Q: What is the starting design, and how does it sit?

A: It is an antibody Fv against a cupin type-2 domain-containing protein.

Target: MPALDPTAVPETRGSGYPEPFRSRMGDRLKRRLGEACGLTKFGVNLVTLGSGGQSALRHWHSLEDEFVYVLAGEVVLVSDAGEQTLGAGTCAGYPAGRRDAHHFVNRGTVPAVYLEIGNRIDGDNAFYPDDDLMWCDGGDGAYGAHKDGRRYSD

Starting design: VH: QVQLVQSGSEVKKPGASVKVSCKASGYTFTKYYLSWVRQAPGQGLEWMGWIEPVIGITKYGNNLQGRVTVTTDTSTATAYMEVRSLTSDDTAVYYCARLVSTADDTGLDVWGQGTLVTVSS VL: DVVMTQSPLSLPVTLGQPASISCRSSQSLVNSDGNTYLNWFQQRPGQSPRRLIYKASNRASGVPDRFSGSGSGTTFTLKISRVEAEDVGIYYCMQDKKVPLTFGQGTKVEIK

Predicted starting complex, target first:
Amino acid sequence: MPALDPTAVPETRGSGYPEPFRSRMGDRLKRRLGEACGLTKFGVNLVTLGSGGQSALRHWHSLEDEFVYVLAGEVVLVSDAGEQTLGAGTCAGYPAGRRDAHHFVNRGTVPAVYLEIGNRIDGDNAFYPDDDLMWCDGGDGAYGAHKDGRRYSD
Amino acid sequence: QVQLVQSGSEVKKPGASVKVSCKASGYTFTKYYLSWVRQAPGQGLEWMGWIEPVIGITKYGNNLQGRVTVTTDTSTATAYMEVRSLTSDDTAVYYCARLVSTADDTGLDVWGQGTLVTVSS
Amino acid sequence: DVVMTQSPLSLPVTLGQPASISCRSSQSLVNSDGNTYLNWFQQRPGQSPRRLIYKASNRASGVPDRFSGSGSGTTFTLKISRVEAEDVGIYYCMQDKKVPLTFGQGTKVEIK
Repeated sequence: MPALDPTAVPETRGSGYPEPFRSRMGDRLKRRLGEACGLTKFGVNLVTLGSGGQSALRHWHSLEDEFVYVLAGEVVLVSDAGEQTLGAGTCAGYPAGRRDAHHFVNRGTVPAVYLEIGNRIDGDNAFYPDDDLMWCDGGDGAYGAHKDGRRYSD
Repeated sequence: QVQLVQSGSEVKKPGASVKVSCKASGYTFTKYYLSWVRQAPGQGLEWMGWIEPVIGITKYGNNLQGRVTVTTDTSTATAYMEVRSLTSDDTAVYYCARLVSTADDTGLDVWGQGTLVTVSS
Repeated sequence: DVVMTQSPLSLPVTLGQPASISCRSSQSLVNSDGNTYLNWFQQRPGQSPRRLIYKASNRASGVPDRFSGSGSGTTFTLKISRVEAEDVGIYYCMQDKKVPLTFGQGTKVEIK
């Protein structure tokens, strides 16, 4: 389908993180617009981040670029350099390999909505300076582990 | 100078509709939600709903039974609130108020002057 | 809906003396970010409401420092350290943690 009504794309809650990190994301809903359009080479998500919600754990990627464009409300960009407020009509981009760990937090009382775009590259990894989490290759895909190598959720 | 200026008072009959305008100035209209709050004579405040002016996110109070619609016109920096199927219980002063939602500041920080809507037969 | 309950509903005060208004919520107003989403407003006779306090304890710009807010969880207090004649009016608490936003019933402050 060449045109798409984003409101027709299901919202999904939750994340791919193991506990205890999954529940820390709070009120975060995604509409996977790229998948709904059949895109396979990069992701495009419409994210509604409720009051107190987080986009992800603070992180950086080895091979994947990330780009965010804020459509409504306000989020706080938390990075190694500090915090920066992003309102509607602003954006931020993080090239692959830049070790500036980042995420977005809604510290307001109303929903914030942003478009999240990132490429999908085999062998990419994410790194979390604040959390005891790393991704290990399990043969059939990555799994979450403690930084000493012990697997979560076993 | 952040300012919200509302349309003038109105007298309506039961069963009619009313549409109140709220003109914003002194700030970037598209960066803030806007709320509507009403106050019946001698009564407290009741939140009616809010709107995000760009993509149209709305929420409404439960007591309004689907009779309220809020809208915006970003080209004129104006919000509108319509109440349909009016009864005498809808007689109130209707306020618009800017909703601030930042890490440093939250709440209904700037209020319009209010619009008296009187519903009488 | 989060129910907000104020006490007292009527508060006669003496000029120059402290005054205190309580507000209780039916649910915790502490969000996952650790902030507490409770506001206080003043409505002078014939005027629109004016925000005094946000996030339980932060004074809004231009609000005199004789006004202070405190509390967390479900119990909150607005204090006026020394009441002035201009403080006459109705005071409302409001929660903005959950939709729908809800107000307390109001506390009418009058000079004795």

The structures and binding outcomes here are all predictions, with no experiments behind them. Numbering is sequential along each chain; H: and L: mark the binder's heavy and light chains, and unprefixed residues are the target's.

The Fv covers the target loop from Arg107 to Pro111. H:Tyr33 and H:Trp50 lie against Val110 and Pro111, while H:Tyr33, H:Ser101 and L:Tyr37 hydrogen-bond to the loop's backbone. To either side, CDR-H2 meets Ala72 and Val113, and CDR-L1 meets Ser51 and Gly52.

Q: Is binding impaired by H:L99R, H:T106A and L:D96N together?

A: Yes, severely, by prediction. H:Leu99 rested on Val110, and the other two on Thr109; the variant has no reliable pose. Burying arginine's charge against valine could be costly, but no replacement is tested alone.

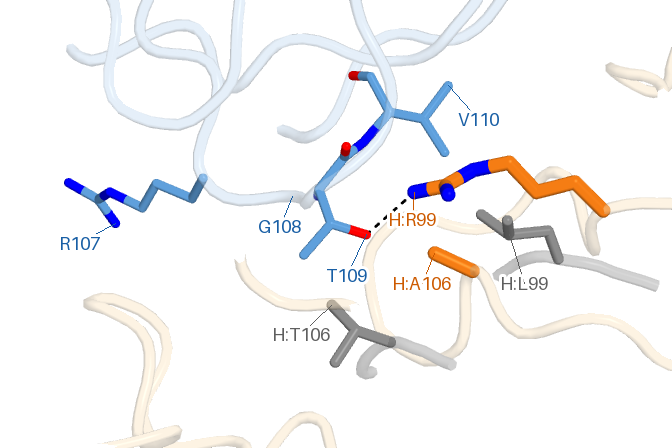
H:L99R and H:T106A near Thr109 and Val110, with old side chains gray, new ones orange and target residues blue. Each close-up shows one of several predicted models, with close polar atoms joined by dashes; the description keeps to bonds found in a majority of the models.

Q: Should L:N31R be considered a downgrade from the best design so far?

A: Yes, a predicted downgrade. In CDR-L1, L:Asn31 hydrogen-bonded to Ser51, including its backbone. With arginine the placement becomes uncertain; it is probably too long to reproduce those close bonds.

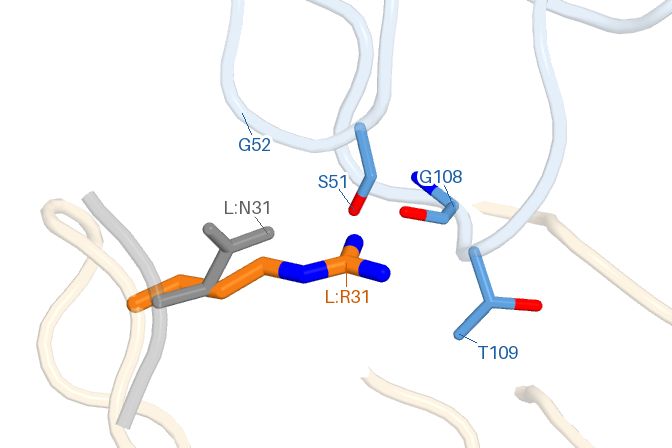
L:N31R laid onto the earlier pose, near Ser51 and Gly52.

Q: Would you classify binding with H:I55N and L:D96N as increased, decreased or unchanged?

A: Sharply decreased in the model, with no dependable pose. H:Ile55 covered Ala72 and Val113, a nonpolar patch likely ill suited to asparagine. Removing the charge of L:Asp96 beside Thr109 may also matter.

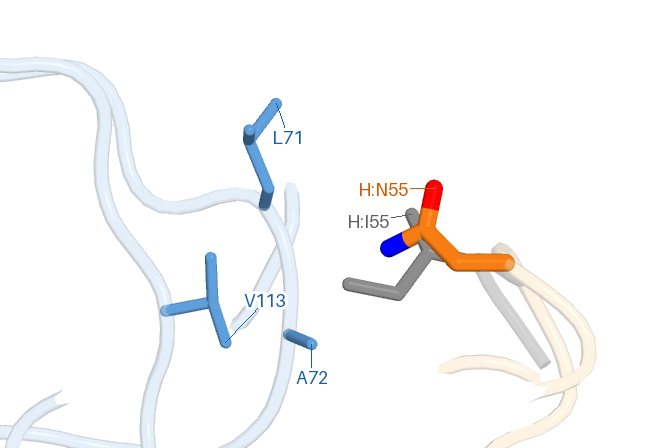
H:I55N laid onto the earlier pose, near Leu71, Ala72 and Val113.

Q: Is the variant with H:S101L, H:T102R and L:S32G predicted to bind more strongly?

A: No, it appears to bind far more weakly, and its position is unresolved. H:Ser101 bonded to the backbone of Thr109 and Val110, H:Thr102 touched Glu74, and L:Ser32 bonded to Gly52. Both serine hydroxyls disappear, and the larger CDR-H3 side chains may crowd the loop.

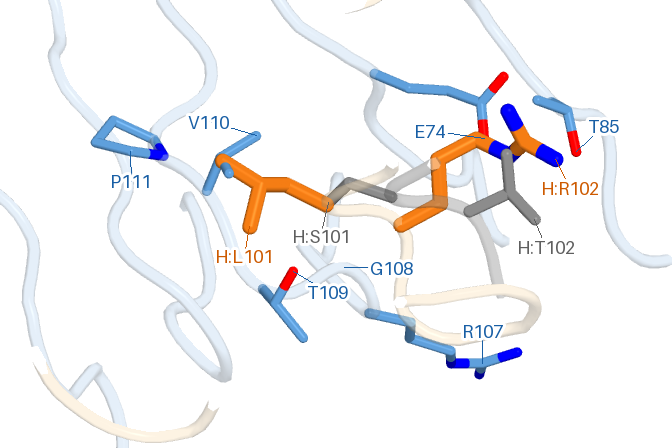
H:S101L and H:T102R laid onto the earlier pose, near Glu74, Thr109 and Val110.

Q: Would H:I57L with H:S101Y leave the Fv binding any differently?

A: Yes, much more weakly, the prediction says, with no settled pose. H:Ile57 only grazed Ala72 and Val113, so suspicion falls on H:Ser101: tyrosine's hydroxyl sits beyond a bulky ring, probably too far out for serine's bonds.

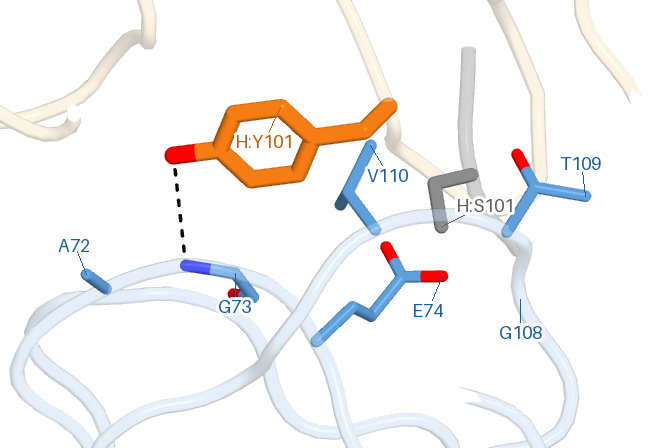
H:S101Y near Gly108, Thr109 and Val110.

Q: Do H:I55Y, L:N31D and L:D96N impair binding?

A: Yes, heavily in the model, which cannot place the Fv reliably. A large ring replaces the isoleucine on Ala72 and Val113, the partner of Ser51 loses its hydrogen-bond donor group, and a charge beside Thr109 vanishes. Any could be responsible.

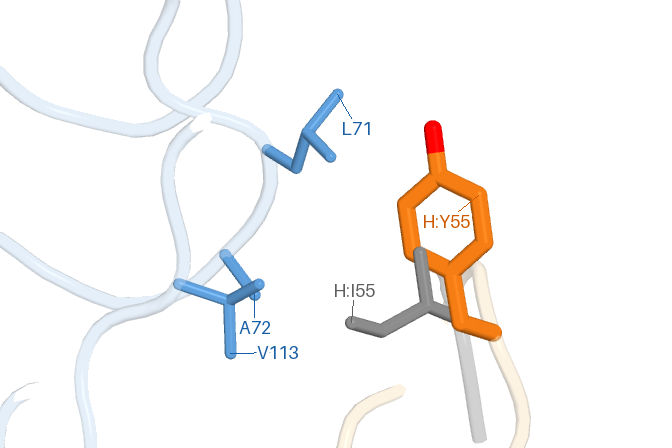
H:I55Y laid onto the earlier pose, near Leu71, Ala72 and Val113.

Q: Is the variant with H:L34M, H:T102G and L:Y37F a downgrade?

A: No, a predicted upgrade, and it becomes the best design so far. L:Phe37 stays against Thr109 but gives up tyrosine's bond to the Arg107 backbone. H:Gly102 only brushes Glu74, where threonine packed, while the H:Ala103 backbone gains a bond to that glutamate. Glycine may let CDR-H3 settle differently, offsetting the lost contacts, which include L:Ser32 with Gly52 and H:Ser101 with Gly108. H:34 makes no lasting target contact either way, and the credit cannot be divided.

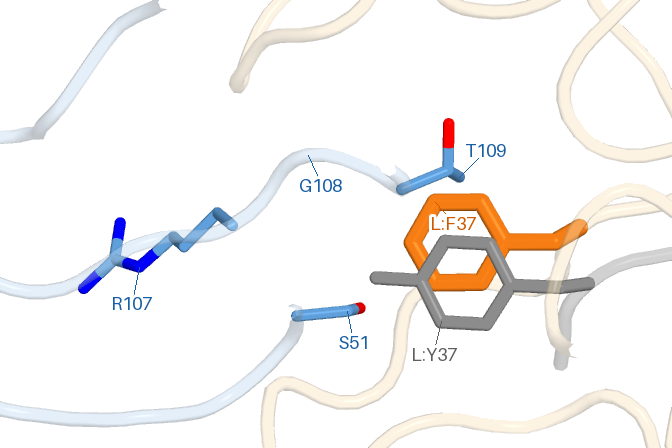
L:Y37F near Arg107, Gly108 and Thr109.

Q: How would you classify binding after H:G102R, H:A103P and L:D33E?

A: Greatly decreased, by prediction, with no trustworthy pose. Proline lacks the backbone NH that H:Ala103 could offer Glu74, and arginine removes glycine's flexibility next door. L:Asp33 had only faint contacts around Arg107, so the CDR-H3 changes seem likelier causes.

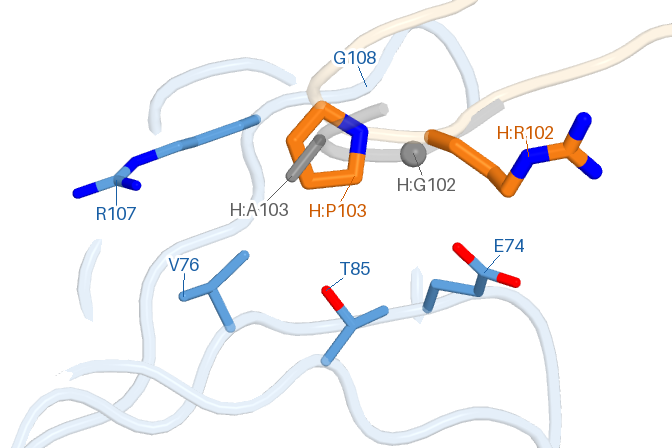
H:A103P and H:G102R near Glu74 and Arg107.

Q: Is H:K31D predicted to strengthen binding?

A: No, it appears to weaken it. In CDR-H1, H:Lys31 skimmed Ala88, and aspartate makes no consistent contact. So small a loss hardly explains the result, though the charge reversal might contribute.

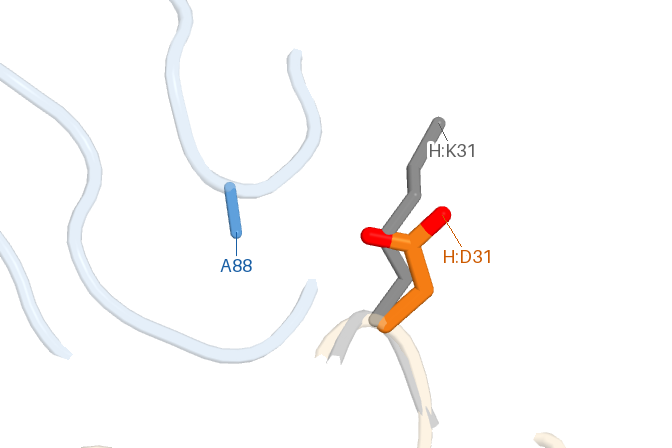
H:K31D near Ala88.

Q: Would H:E52L, H:I55Y and H:T106S make any difference?

A: Yes, modelled binding is far weaker and the pose uncertain. H:Glu52 lay against Ala72, H:Ile55 against Leu71 and Val113 in this background, and H:Thr106 against Thr109. Reshaping two neighboring CDR-H2 side chains may spoil their fit.

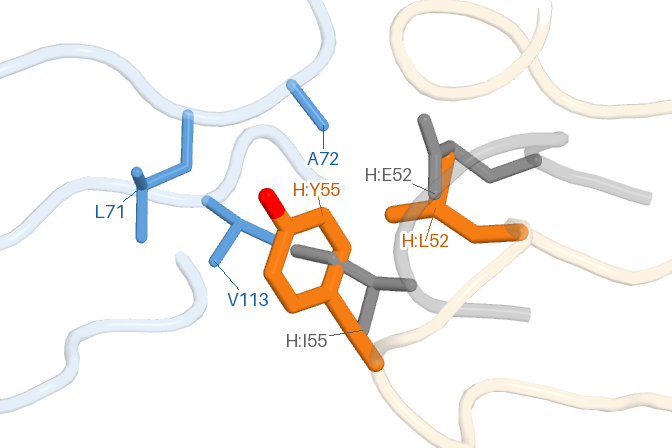
H:I55Y and H:E52L near Leu71, Ala72 and Val113.

Q: Is binding impaired by H:L99Y, H:S101G and L:S32T?

A: Yes, drastically in the prediction, and no clear pose emerges. L:Ser32 was by now marginal at Gly52, but H:Leu99 and H:Ser101 both pressed on Val110. Tyrosine may be too bulky there, and glycine has no hydroxyl for the loop's backbone.

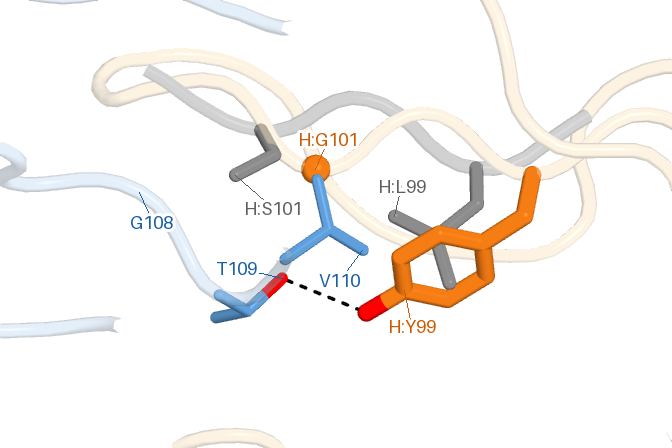
H:S101G and H:L99Y near Thr109 and Val110.

Q: Should H:L99M with H:A103R count as a downgrade?

A: No, a computed upgrade, and both are carried forward. Flexible, nonpolar H:Met99 reaches Thr109 as well as Val110. Where alanine touched Arg107, H:Arg103 extends over Val76 and Thr85 to form a salt bridge with Glu83, keeping the backbone bond to Glu74. Around Thr109, H:Trp50 gains packing and L:Asp96 a backbone bond, while H:Thr106 and L:Phe37 loosen. The salt bridge is a plausible source of the gain, though methionine may share it.

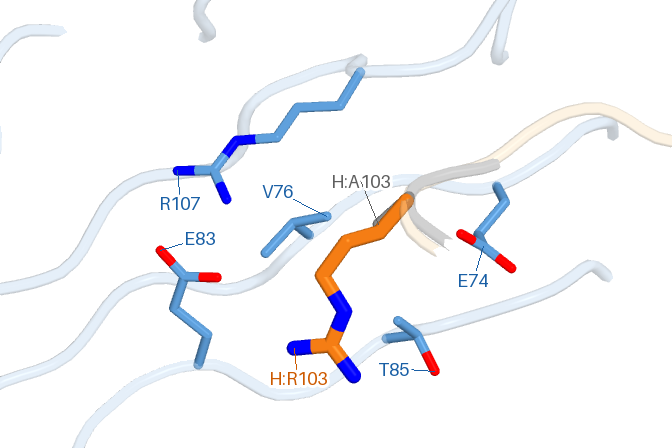
H:A103R near Glu74, Val76, Glu83 and Thr85.

Q: With H:W50Y and H:I55Y, is binding increased, decreased or unchanged?

A: Decreased, according to the model. H:Trp50 spanned Thr109, Val110 and Pro111; the smaller tyrosine covers only Val110. H:Tyr55 keeps Leu71 but trades Val113 for Ala72. H:Met99 also leaves Thr109, and H:Arg103 swaps packing on Thr85 for a hydrogen bond while nearing the like-charged Arg107. Thinner coverage of the loop may explain the decline.

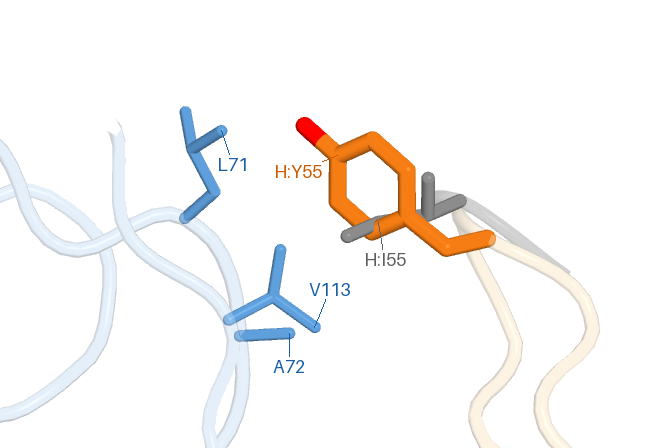
H:I55Y near Leu71, Ala72 and Val113.

Q: Is the variant with H:T58I, H:T106S and L:V99T predicted to bind more strongly?

A: Yes, it appears to, and it is now the best design so far. The contacts do not show why: H:58 and L:99 have no regular target contact before or after, and H:Ser106 merely brushes Thr109, where threonine brushed both it and Gly108.

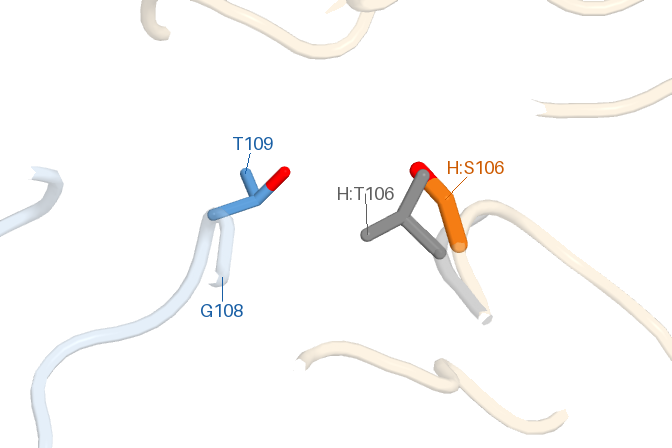
H:T106S near Gly108 and Thr109.

Q: Would H:S106N alter binding?

A: Yes, it is predicted to be stronger, and the replacement stays. Serine scarcely reached Thr109, whereas H:Asn106 hydrogen-bonds to it, backbone included. L:Asn31 also gains a bond to Ser51, and L:Asp96 packs against Thr109. This lone replacement earns the credit, probably because its amide reaches farther and can both donate and accept hydrogen bonds.

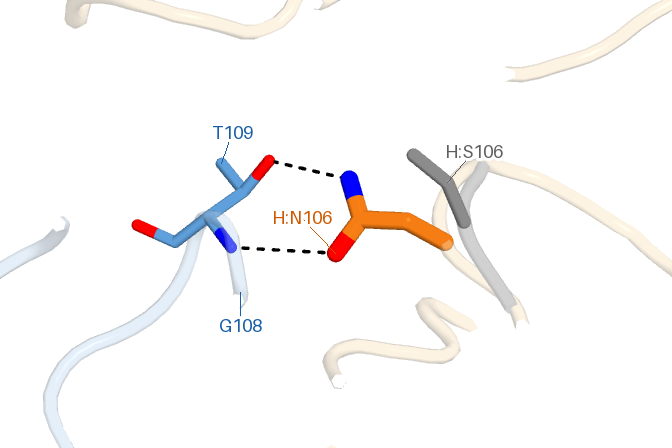
H:S106N near Gly108 and Thr109.

Q: Do H:W50F, H:N106E and L:F37H impair binding?

A: Yes, the predicted loss is large. H:Phe50 keeps Val110 and Pro111 but misses Thr109. H:Glu106 touches Thr109 without asparagine's hydrogen bonds, and L:His37 keeps Thr109 but loses the contact phenylalanine had made with Gly108. H:Met99 and the L:Asp96 backbone also release Thr109, and H:Arg103 slips off Thr85. The hold on Thr109 seems to unravel from several sides.

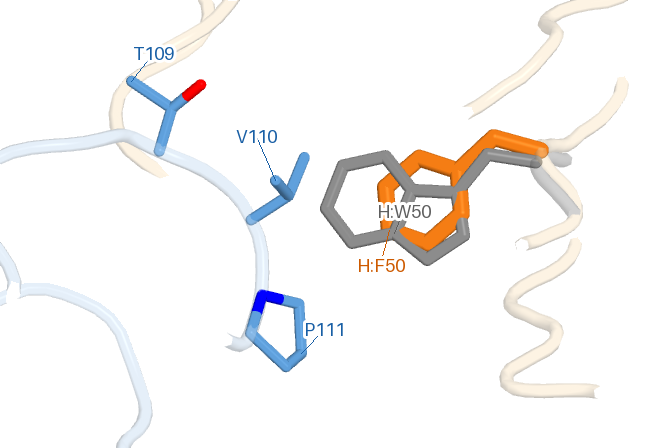
H:W50F near Thr109, Val110 and Pro111.

Q: Which design is best overall?

A: The one completed by H:S106N, with a confident modelled interface and far better predicted binding than the start. It carries H:L34M, H:T58I, H:L99M, H:T102G, H:A103R, H:T106N, L:Y37F and L:V99T.

Final design: VH: QVQLVQSGSEVKKPGASVKVSCKASGYTFTKYYMSWVRQAPGQGLEWMGWIEPVIGIIKYGNNLQGRVTVTTDTSTATAYMEVRSLTSDDTAVYYCARMVSGRDDNGLDVWGQGTLVTVSS VL: DVVMTQSPLSLPVTLGQPASISCRSSQSLVNSDGNTFLNWFQQRPGQSPRRLIYKASNRASGVPDRFSGSGSGTTFTLKISRVEAEDVGIYYCMQDKKTPLTFGQGTKVEIK

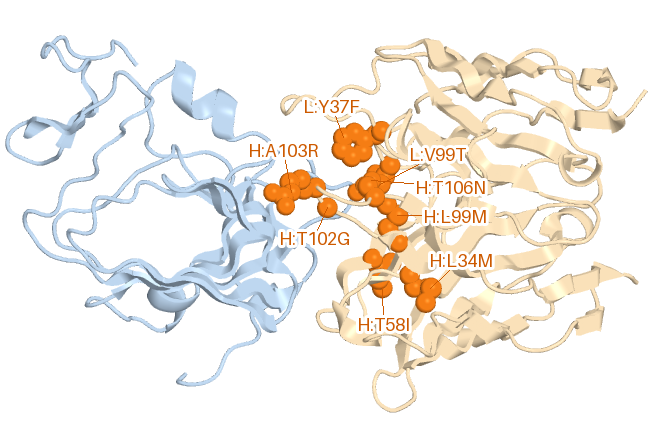
The whole final complex, target pale blue and binder pale orange, with side chains that differ from the start as orange spheres.

Q: What does this target want from a binder?

A: The predictions favor enclosing Thr109, Val110 and Pro111 with broad aromatics at H:33 and H:50 and a flexible nonpolar residue at H:99. They favor a small serine at H:101 and asparagine at H:106 to hydrogen-bond to that loop, with L:Phe37 and L:Asp96 alongside. At the edges, they favor isoleucine at H:55 over Ala72 and Val113, asparagine at L:31 for Ser51, and glycine at H:102 followed by an arginine that reaches Glu83.

They disfavor arginine at L:31 and aspartate at H:31, each tested alone. On evidence from combined replacements only, they also argue against smaller rings at H:50, asparagine or tyrosine at H:55, arginine or tyrosine at H:99, arginine at H:102, proline at H:103, glutamate at H:106, and giving up H:Ser101 or L:Asp96.